# Tuning an antibody Fv against a Pseudomonas acetyltransferase

The starting design is an antibody Fv that sits against a largely helical surface of a GCN5-related N-acetyltransferase from Pseudomonas. All structures and outcomes here are computed, and none is confirmed by experiment.

Target: MFTHRPLEEKDVPLICELPQNADELFYMFPGATYPLTASQLGQALETRHDSTVIEMDGEVVGFANFSQCKFRGRCSLGNVIIAPKARSRGVGRFMITTMMGIAFDKHEATEMVASCYNHNVPGLLFYPRMGFRPFHIEEKRDKRGERVALIHLRLSGIDAEENMQDTQE

Starting design: VH: EVQLVQSGAEVKKPGSSVKVSCKASGGRFSRYTISWVRQAPGQGLEWMGGITRIKGTTNYAQKFQGRVTITADESTSTAYMELSSLRSEDTAVYYCARGGRYSIYRLDSWGQGTLVTVSS VL: NFMLTQPHSVSESPGKTVTISCTRSSGGNIGDYLYWYQQRPGSAPTTVIYRYDQRASGVPDRFSGSIDSSSNSASLTISGLKTEDEADYYCQSYDESLNVIVFGGGTKLTVL

Co-folded model of the target and the binder:
């Protein structure tokens, strides 16, 4: 059973343990250095909106927030991470649907955006299944200075309404 | 304009259960959350619980946990609220209300209400 | 867990202005999850204000909402009162920790 709630200070150490390696941390929080520390996460949270934890059977297994969120405007997903043991169990869909509720129902957003680095194949495959569509590609550098592509994907409020599945997954 | 049509009034004995239905028309049922709110005679509004069908989750007010069950049948575009172990103080008008698509932060559209009378 | 407290009743004359308060008890700030509903006798409630200050479609602009963070309260203000405004008014918020809706006790507005 999945549930969601706002971030509490007690969750910060648990969230820091969710990325299992430097690559996962880079996808979640490219400005951080592995291992993720409470200080690093806490500093980022000062500018984030709607930091949300996902629980499976009472255990924290997921985290997401918005890097930008404007009333009747754009909400940009950030700091997205799922515990390894919860992956492929539907937690990703539950988490992103929860963030859609915050964006479209609470903030009345016209669109929600996500971004994925080109090497994050699971993310690039996941977001289109949720109805997101690519719309922009941005050049970035990784920790070693190598070129990477950041693919931006968006879901408009209208598209979310029209593309919603009637079945549970 | 989504319309919510509820089942008719019911008279029940103490200790029994009641199941009230709420059928959506004029819109896609599976895209919206449904809440249940009751109002005893002369009293205020009391939220009982809600279902977020796209996530397959339910939330209940603490007062009703263990007695209320909220479900939905997607094939008939109908939500249900079942209240068990009825007492006289459960006499009230029961409303269904549509919330947002992904969450129950607010209530946008309300059914006409269903009077449930619990008497000996 | 938290409660929303409203006055039980308020009354005022046509053409005047009335304000109905909604105060959140302990356990957090009144915040953005603040909505106002109007219920006329014999009818289901309808939304008049969402997100503390946004009028619902079709609601006259003499209805307005506000928040006062220092008193942890919200207010529904109705100016230019008309007899048709006579109704019960409920504030509603959301407990994010429990994921539940909380209603205020309701305020009966009488227009004399």
């Amino acid at each position: 059973m999945f549930t969601h709630r706002p971030l509490e200070e007690k969750d910060v150490p648990l969230i820091c343990e969710l990325p299992q390696n430097a690559d996962e941390l880079f996808y979640m929080f490219p400005g951080a250095t592995y291992p993720l520390t409470a200080s690093q996460l806490g500093q980022a949270l000062e500018t984030r909106h709607d930091s949300t934890v996902i629980e499976m059977d009472g255990e924290v297994v997921g985290f997401a927030n918005f890097s930008q969120c404007k009333f009747r405007g754009r909400c940009s997903l950030g700091n997205v991470i799922i515990a390894p043991k919860a992956r492929s169990r539907g937690v990703g869909r539950f988490m992103i649907t929860t963030m859609m509720g915050i964006a479209f129902d609470k903030h009345e957003a016209t669109e929600m955006v996500a971004s994925c680095y080109n090497h994050n194949v699971p993310g690039l495959l996941f977001y289109p299944r949720m109805g997101f569509r690519p719309f922009h590609i941005e050049e970035k550098r990784d920790k070693r200075g190598e070129r990477v592509a950041l693919i931006h994907l968006r879901l408009s409020g209208i598209d979310a309404e029209e593309n919603m599945q009637d079945t549970q997954e | 304009e989504v319309q919510l049509v509820q089942s008719g009034a019911e008279v029940k004995k103490p200790g029994s259960s009641v199941k009230v239905s709420c059928k959506a028309s004029g819109g896609r049922f599976s895209r919206y959350t449904i809440s249940w709110v009751r109002q005893a005679p002369g009293q205020g509004l009391e939220w009982m619980g809600g279902i977020t069908r796209i996530k397959g989750t339910t939330n209940y007010a603490q007062k009703f946990q263990g007695r209320v069950t909220i479900t939905a049948d997607e094939s008939t575009s109908t939500a249900y609220m079942e209240l068990s172990s009825l007492r006289s103080e459960d006499t009230a008008v029961y409303y269904c209300a549509r919330g947002g698509r992904y969450s129950i932060y607010r209530l946008d559209s309300w059914g006409q209400g269903t009077l449930v009378t619990v008497s000996s | 867990n938290f409660m929303l407290t409203q006055p039980h009743s308020v009354s005022e004359s046509p053409g005047k202005t009335v304000t109905i308060s909604c105060t959140r008890s302990s356990g957090g700030n009144i915040g953005d999850y603040l909505y106002w509903y109007q219920q006329r006798p014999g009818s289901a409630p309808t939304t008049v204000i969402y997100r503390y200050d946004q009028r619902a479609s079709g609601v006259p602009d003499r209805f307005s909402g506000s928040i006062d963070s220092s008193s942890n309260s919200a207010s529904l203000t109705i100016s230019g009162l008309k007899t048709e405004d006579e109704a019960d008014y409920y504030c509603q918020s959301y407990d994010e920790s429990l994921n539940v809706i909380v209603f205020g006790g309701g305020t009966k507005l009488t227009v004399l």

Numbering runs sequentially along each chain and follows no antibody scheme. Binder residues are marked VH or VL, and unmarked residues are the target's.

CDR-H3 gathers around Asp105, which hydrogen-bonds to the backbones of VH Arg101, VH Tyr102 and VH Ser103. Nearby, VH Arg31 and VH Arg101 form salt bridges with Glu161, while VH Lys55 in CDR-H2 lies against Phe94 and Thr97. VL Arg51 and VL Gln54 rest on Phe71, and VL Glu96 pairs with Lys106.

Each trial edits the baseline, meaning the best design so far.

## Trial 1: VH S103L

Versus the baseline, VH S103L is predicted to bind far worse. The serine hydrogen-bonds to Asp105 through both its backbone and its hydroxyl. Leucine is bulkier and has no hydroxyl, but this variant cannot be placed reliably on the target, so the cause remains open. The baseline stands.

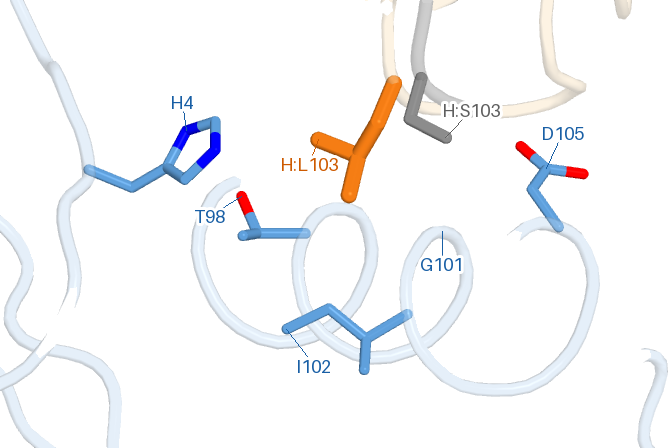
VH S103L overlaid on the earlier pose, with the old side chain gray, the new one orange, and target residues including Gly101, Ile102 and Asp105 blue. Only one of the repeated predictions is pictured each time, with dashes for its possible hydrogen bonds; the text counts only contacts that most of the models share.

## Trial 2: VH R28F and Y102F

The binder bearing VH R28F and Y102F is expected to stick less well than the baseline. VH Arg28 in CDR-H1 only grazes Glu161 and Glu162, and its replacement finds no lasting contact. VH Phe102 keeps the tyrosine's contacts and adds Ala160 and Glu161, but VH Lys55 loses Phe94 and its hydrogen bond to Thr98. Those indirect losses may outweigh the local gain. Neither edit is kept.

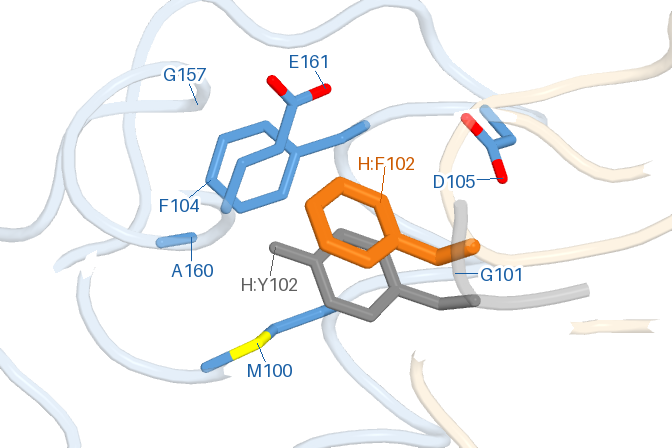
VH Y102F beside target Met100, Phe104, Asp105, Ala160 and Glu161.

## Trial 3: VH T57S and R101S

With VH T57S and R101S, predicted affinity decreases. VH Ser57 gives up a faint touch on Phe94. VH Ser101 keeps the backbone bond to Asp105 and hydrogen-bonds to Glu161, but lacks arginine's salt bridge and its packing against Glu161 and Met164. Shortening both side chains plausibly leaves too little surface buried, and the pair is dropped.

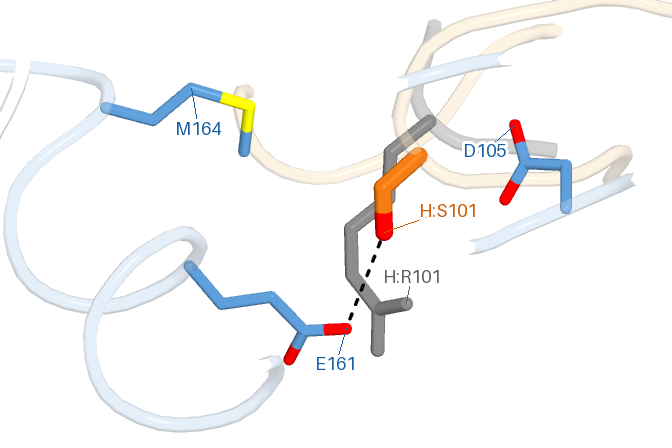
VH R101S with target Asp105, Glu161 and Met164.

## Trial 4: VH R31F and S103K

Taken together, VH R31F and S103K appear to strongly disfavor modelled binding. They remove a salt bridge to Glu161 and a hydroxyl bond to Asp105. Lysine might look like a natural partner for that aspartate, but no trustworthy pose emerges, and neither edit can be blamed alone. The baseline stays.

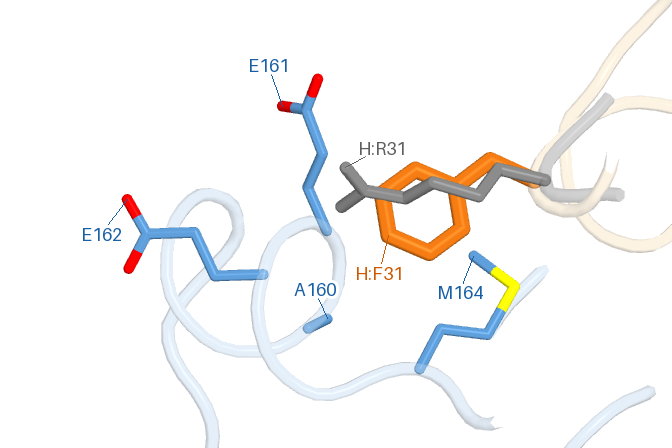
VH R31F overlaid on the earlier pose, near target Glu161 and Met164.

## Trial 5: VH K55L

Versus the baseline, VH K55L is predicted to bind about equally well. Leucine loses lysine's hydrogen bonds to His4 and Thr98 but still lies against Phe94 and Thr97. This suggests that lysine's hydrocarbon stem does much of the useful work here, with little net benefit from its charged tip. The tie leaves the baseline unchanged.

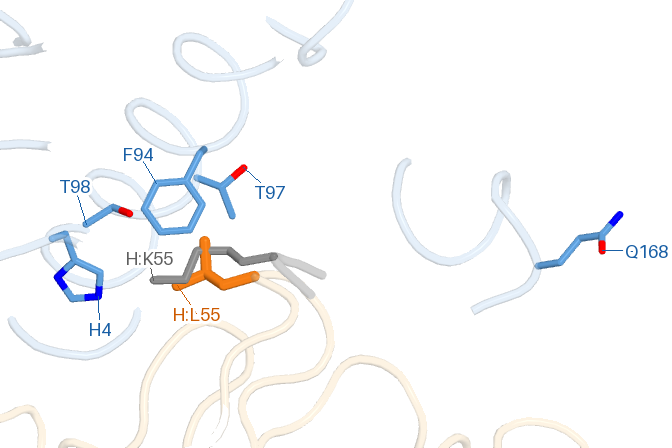
VH K55L among target His4, Phe94, Thr97 and Thr98.

## Trial 6: VH I54Y

The binder bearing VH I54Y is expected to hold the target less well than the baseline. The isoleucine in CDR-H2 touches Met164, whereas the tyrosine settles on Thr97. Its neighbor VH Lys55 loses Phe94 and the bond to Thr98, so in this setting the ring may disturb the residue next door. The edit is set aside.

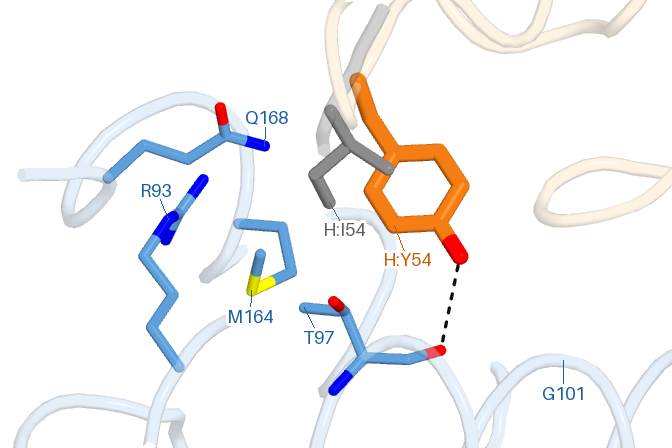
VH I54Y with target Thr97 and Met164.

## Trial 7: VH G100E and R101L

With VH G100E and R101L, computed affinity is roughly maintained. Where glycine hardly reaches Asp105, VH Glu100 presses against it, bringing like charges together. VH Leu101 still touches Glu161 but loses the salt bridge, the Met164 contact and the backbone bond to Asp105. The contacts do not explain why this costs so little, though the salt bridge seems dispensable here. Neither edit is adopted.

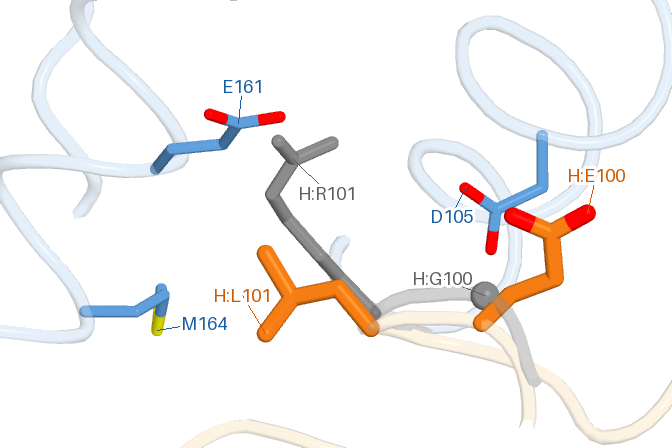
VH G100E and R101L near target Asp105, Glu161 and Met164.

## Trial 8: VH K55L and S103L

As a pair, VH K55L and S103L appear to favor predicted binding, and both enter the baseline. VH Leu55 stays on Phe94 and Thr97. VH Leu103 gives up the hydroxyl bond to Asp105, keeps the backbone bond, and gains nonpolar contact with Gly101 and Ile102, while VH Tyr105 leaves Ile102.

Alone, the first edit is neutral and the second very damaging, so the benefit belongs to the combination. Perhaps replacing the lysine lets the loops settle in a way that accommodates VH Leu103. The effects of single edits need not add up.

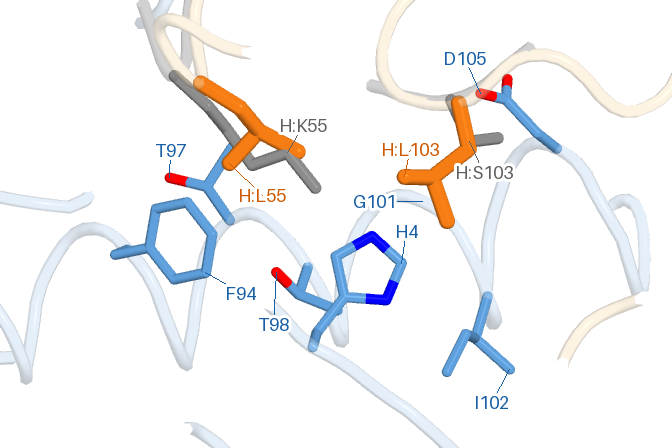
VH K55L and S103L along target Phe94, Thr97, Gly101, Ile102 and Asp105.

## Trial 9: VH T52I and Y102F

Versus the new baseline, the variant with VH T52I and Y102F is predicted to bind worse. Neither residue at VH position 52 makes a stable target contact, and VH Phe102 reproduces the tyrosine's contacts, so the interface offers no clear explanation. Both pairs containing VH Y102F fare worse, but neither isolates it. The baseline is retained.

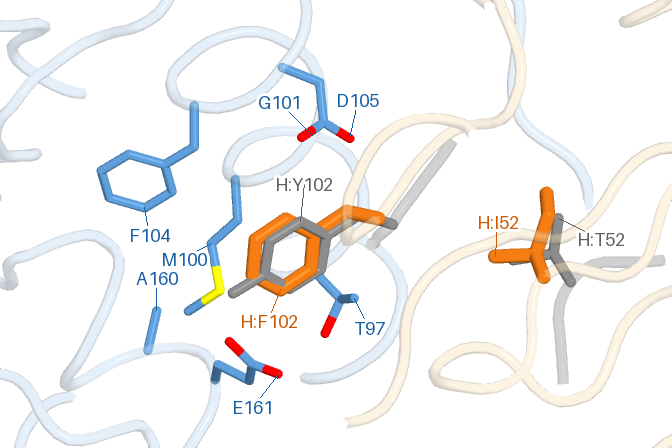
VH T52I and Y102F with target Met100, Gly101, Phe104 and Asp105.

## Trial 10: VH L55Y

The binder bearing VH L55Y is expected to stick far worse than the baseline. Tyrosine keeps Phe94 and Thr97 and adds a hydrogen bond to Thr98. Some contacts appear elsewhere, but VH Ile54 loses Thr97, VH Thr57 loses Phe94, and VL Asn99 loses its bond to the His4 backbone. The broad ring may unsettle its surroundings more than a new bond can repay. Leucine stays.

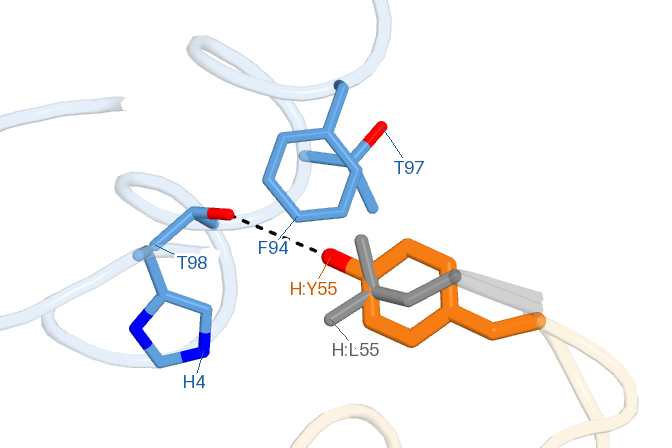
VH L55Y among target His4, Phe94, Thr97 and Thr98.

## Trial 11: VH T57M

The VH T57M variant's predicted affinity increases. Threonine at this CDR-H2 position touches only Phe94, while methionine reaches both Phe94 and His4. Its long, flexible, sulfur-containing side chain suits aromatic rings and probably extends the packing beside VH Leu55. The edit joins the baseline.

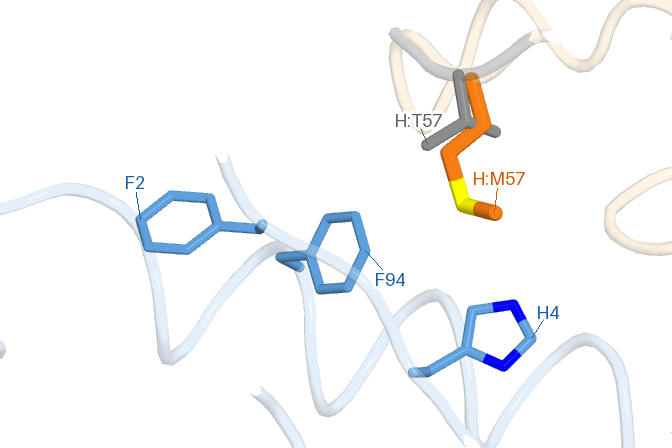
VH T57M near target Phe2, His4 and Phe94.

## Trial 12: VH I54Y and VL D53N

Taken together, VH I54Y and VL D53N appear to favor modelled binding, and both are carried forward. VH Ile54 rests on Thr97 in this background, and the tyrosine reaches Met164, reversing the swap in trial 6. In both comparisons the version touching Met164 does better, hinting that this nonpolar contact matters. The CDR-L2 edit removes a negative charge at a position with no persistent target contact, and its contribution cannot be separated from the tyrosine's.

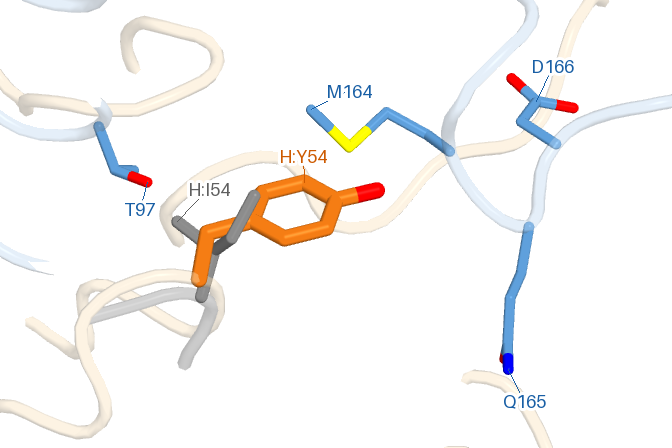
VH I54Y with target Thr97, Met164, Gln165 and Asp166.

## Trial 13: VH L103T

Versus the baseline, VH L103T is predicted to bind far worse. Threonine restores a side-chain hydrogen bond to Asp105 but loses Ile102, and VH Arg106 loses its bond to the Asp105 backbone. With VH Leu55 present, nonpolar reach seems more valuable here than a hydroxyl, which must give up bonds to water to make its new one. Leucine is kept.

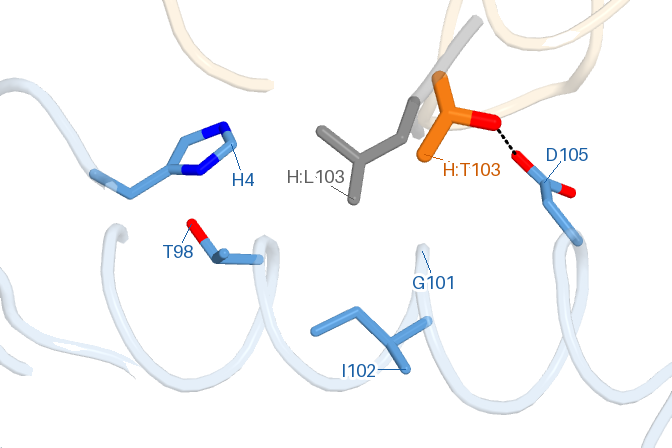
VH L103T beside target Gly101, Ile102 and Asp105.

## Trial 14: VH L55I and Y105S

The binder bearing VH L55I and Y105S is expected to hold the target far less well than the baseline. The first edit moves the branch point of the side chain lying on Phe94 and Thr97. The second removes a ring that covers Asp105 and Lys106. Either could spoil the fit, but the variant has no dependable pose to inspect. Both are discarded.

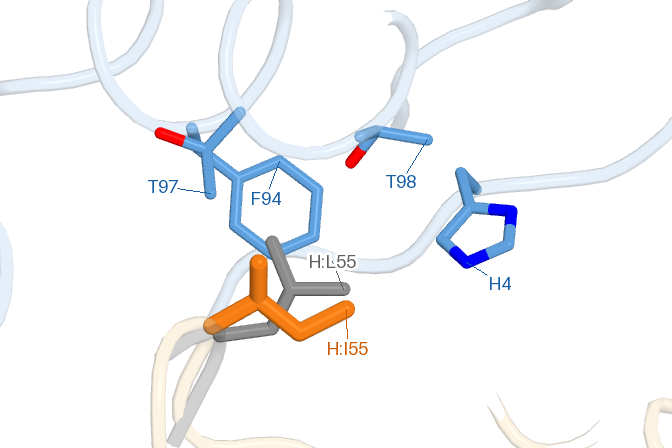
VH L55I with target His4, Phe94, Thr97 and Thr98.

## Trial 15: VL Y50F and E96R

With VL Y50F and E96R, computed affinity falls sharply. At the framework position, VL Phe50 keeps Glu108 but loses the hydrogen bond to Arg72. In CDR-L3, VL Arg96 removes a like-charge pairing with Asp50, touches Ile102 and bonds to target Thr52, but sacrifices the salt bridge to Lys106. VH Met57 also loses His4. The lost polar pairings may dominate, though the two edits cannot be disentangled. Neither is kept.

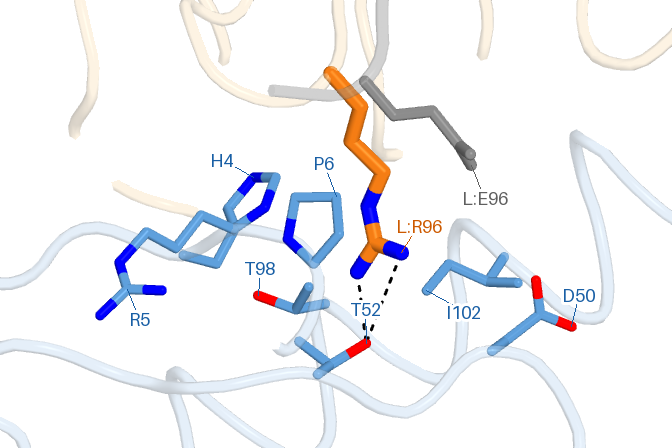
VL E96R near target Pro6, Asp50, Thr52 and Ile102.

## The resulting design

The best design is the one from trial 12, carrying VH I54Y, K55L, T57M and S103L with VL D53N. It is predicted to bind far better than the start, and its interface is modelled with confidence.

Final design: VH: EVQLVQSGAEVKKPGSSVKVSCKASGGRFSRYTISWVRQAPGQGLEWMGGITRYLGMTNYAQKFQGRVTITADESTSTAYMELSSLRSEDTAVYYCARGGRYLIYRLDSWGQGTLVTVSS VL: NFMLTQPHSVSESPGKTVTISCTRSSGGNIGDYLYWYQQRPGSAPTTVIYRYNQRASGVPDRFSGSIDSSSNSASLTISGLKTEDEADYYCQSYDESLNVIVFGGGTKLTVL

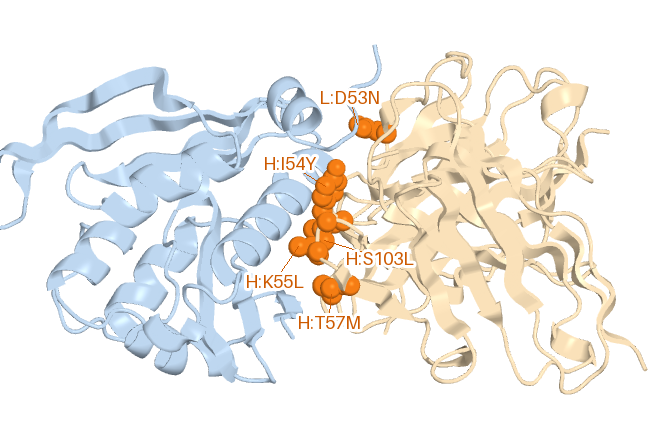
The whole final complex, with the target pale blue, the binder pale orange and the side chains that differ from the start as orange spheres.

## What this target wants from a binder

The predictions favor a CDR-H3 whose backbone at VH positions 101 to 103 hydrogen-bonds to Asp105, with VH Tyr102 and VH Tyr105 lying along the same helix. Around that anchor they favor nonpolar packing: VH Leu103 on Gly101 and Ile102, VH Leu55 on Phe94 and Thr97, and VH Met57 on His4 and Phe94. The two leucines help as a pair, and tyrosine at VH position 54 seems suitable when it reaches Met164.

On the VL side, the favored design covers Phe71 with VL Arg51 and VL Gln54. It also keeps polar partners for the target's positive charges, with VL Tyr50 on Arg72 and VL Glu96 on Lys106.

The predictions discourage tyrosine at VH position 55, threonine in place of VH Leu103, and VH Leu103 while VH Lys55 remains. Paired edits also suggest caution about shrinking VH Tyr105, removing the hydroxyl of VH Tyr102 or reversing the charge of VL Glu96. On this surface, side chains that fit well together tend to be favored over an extra hydrogen bond.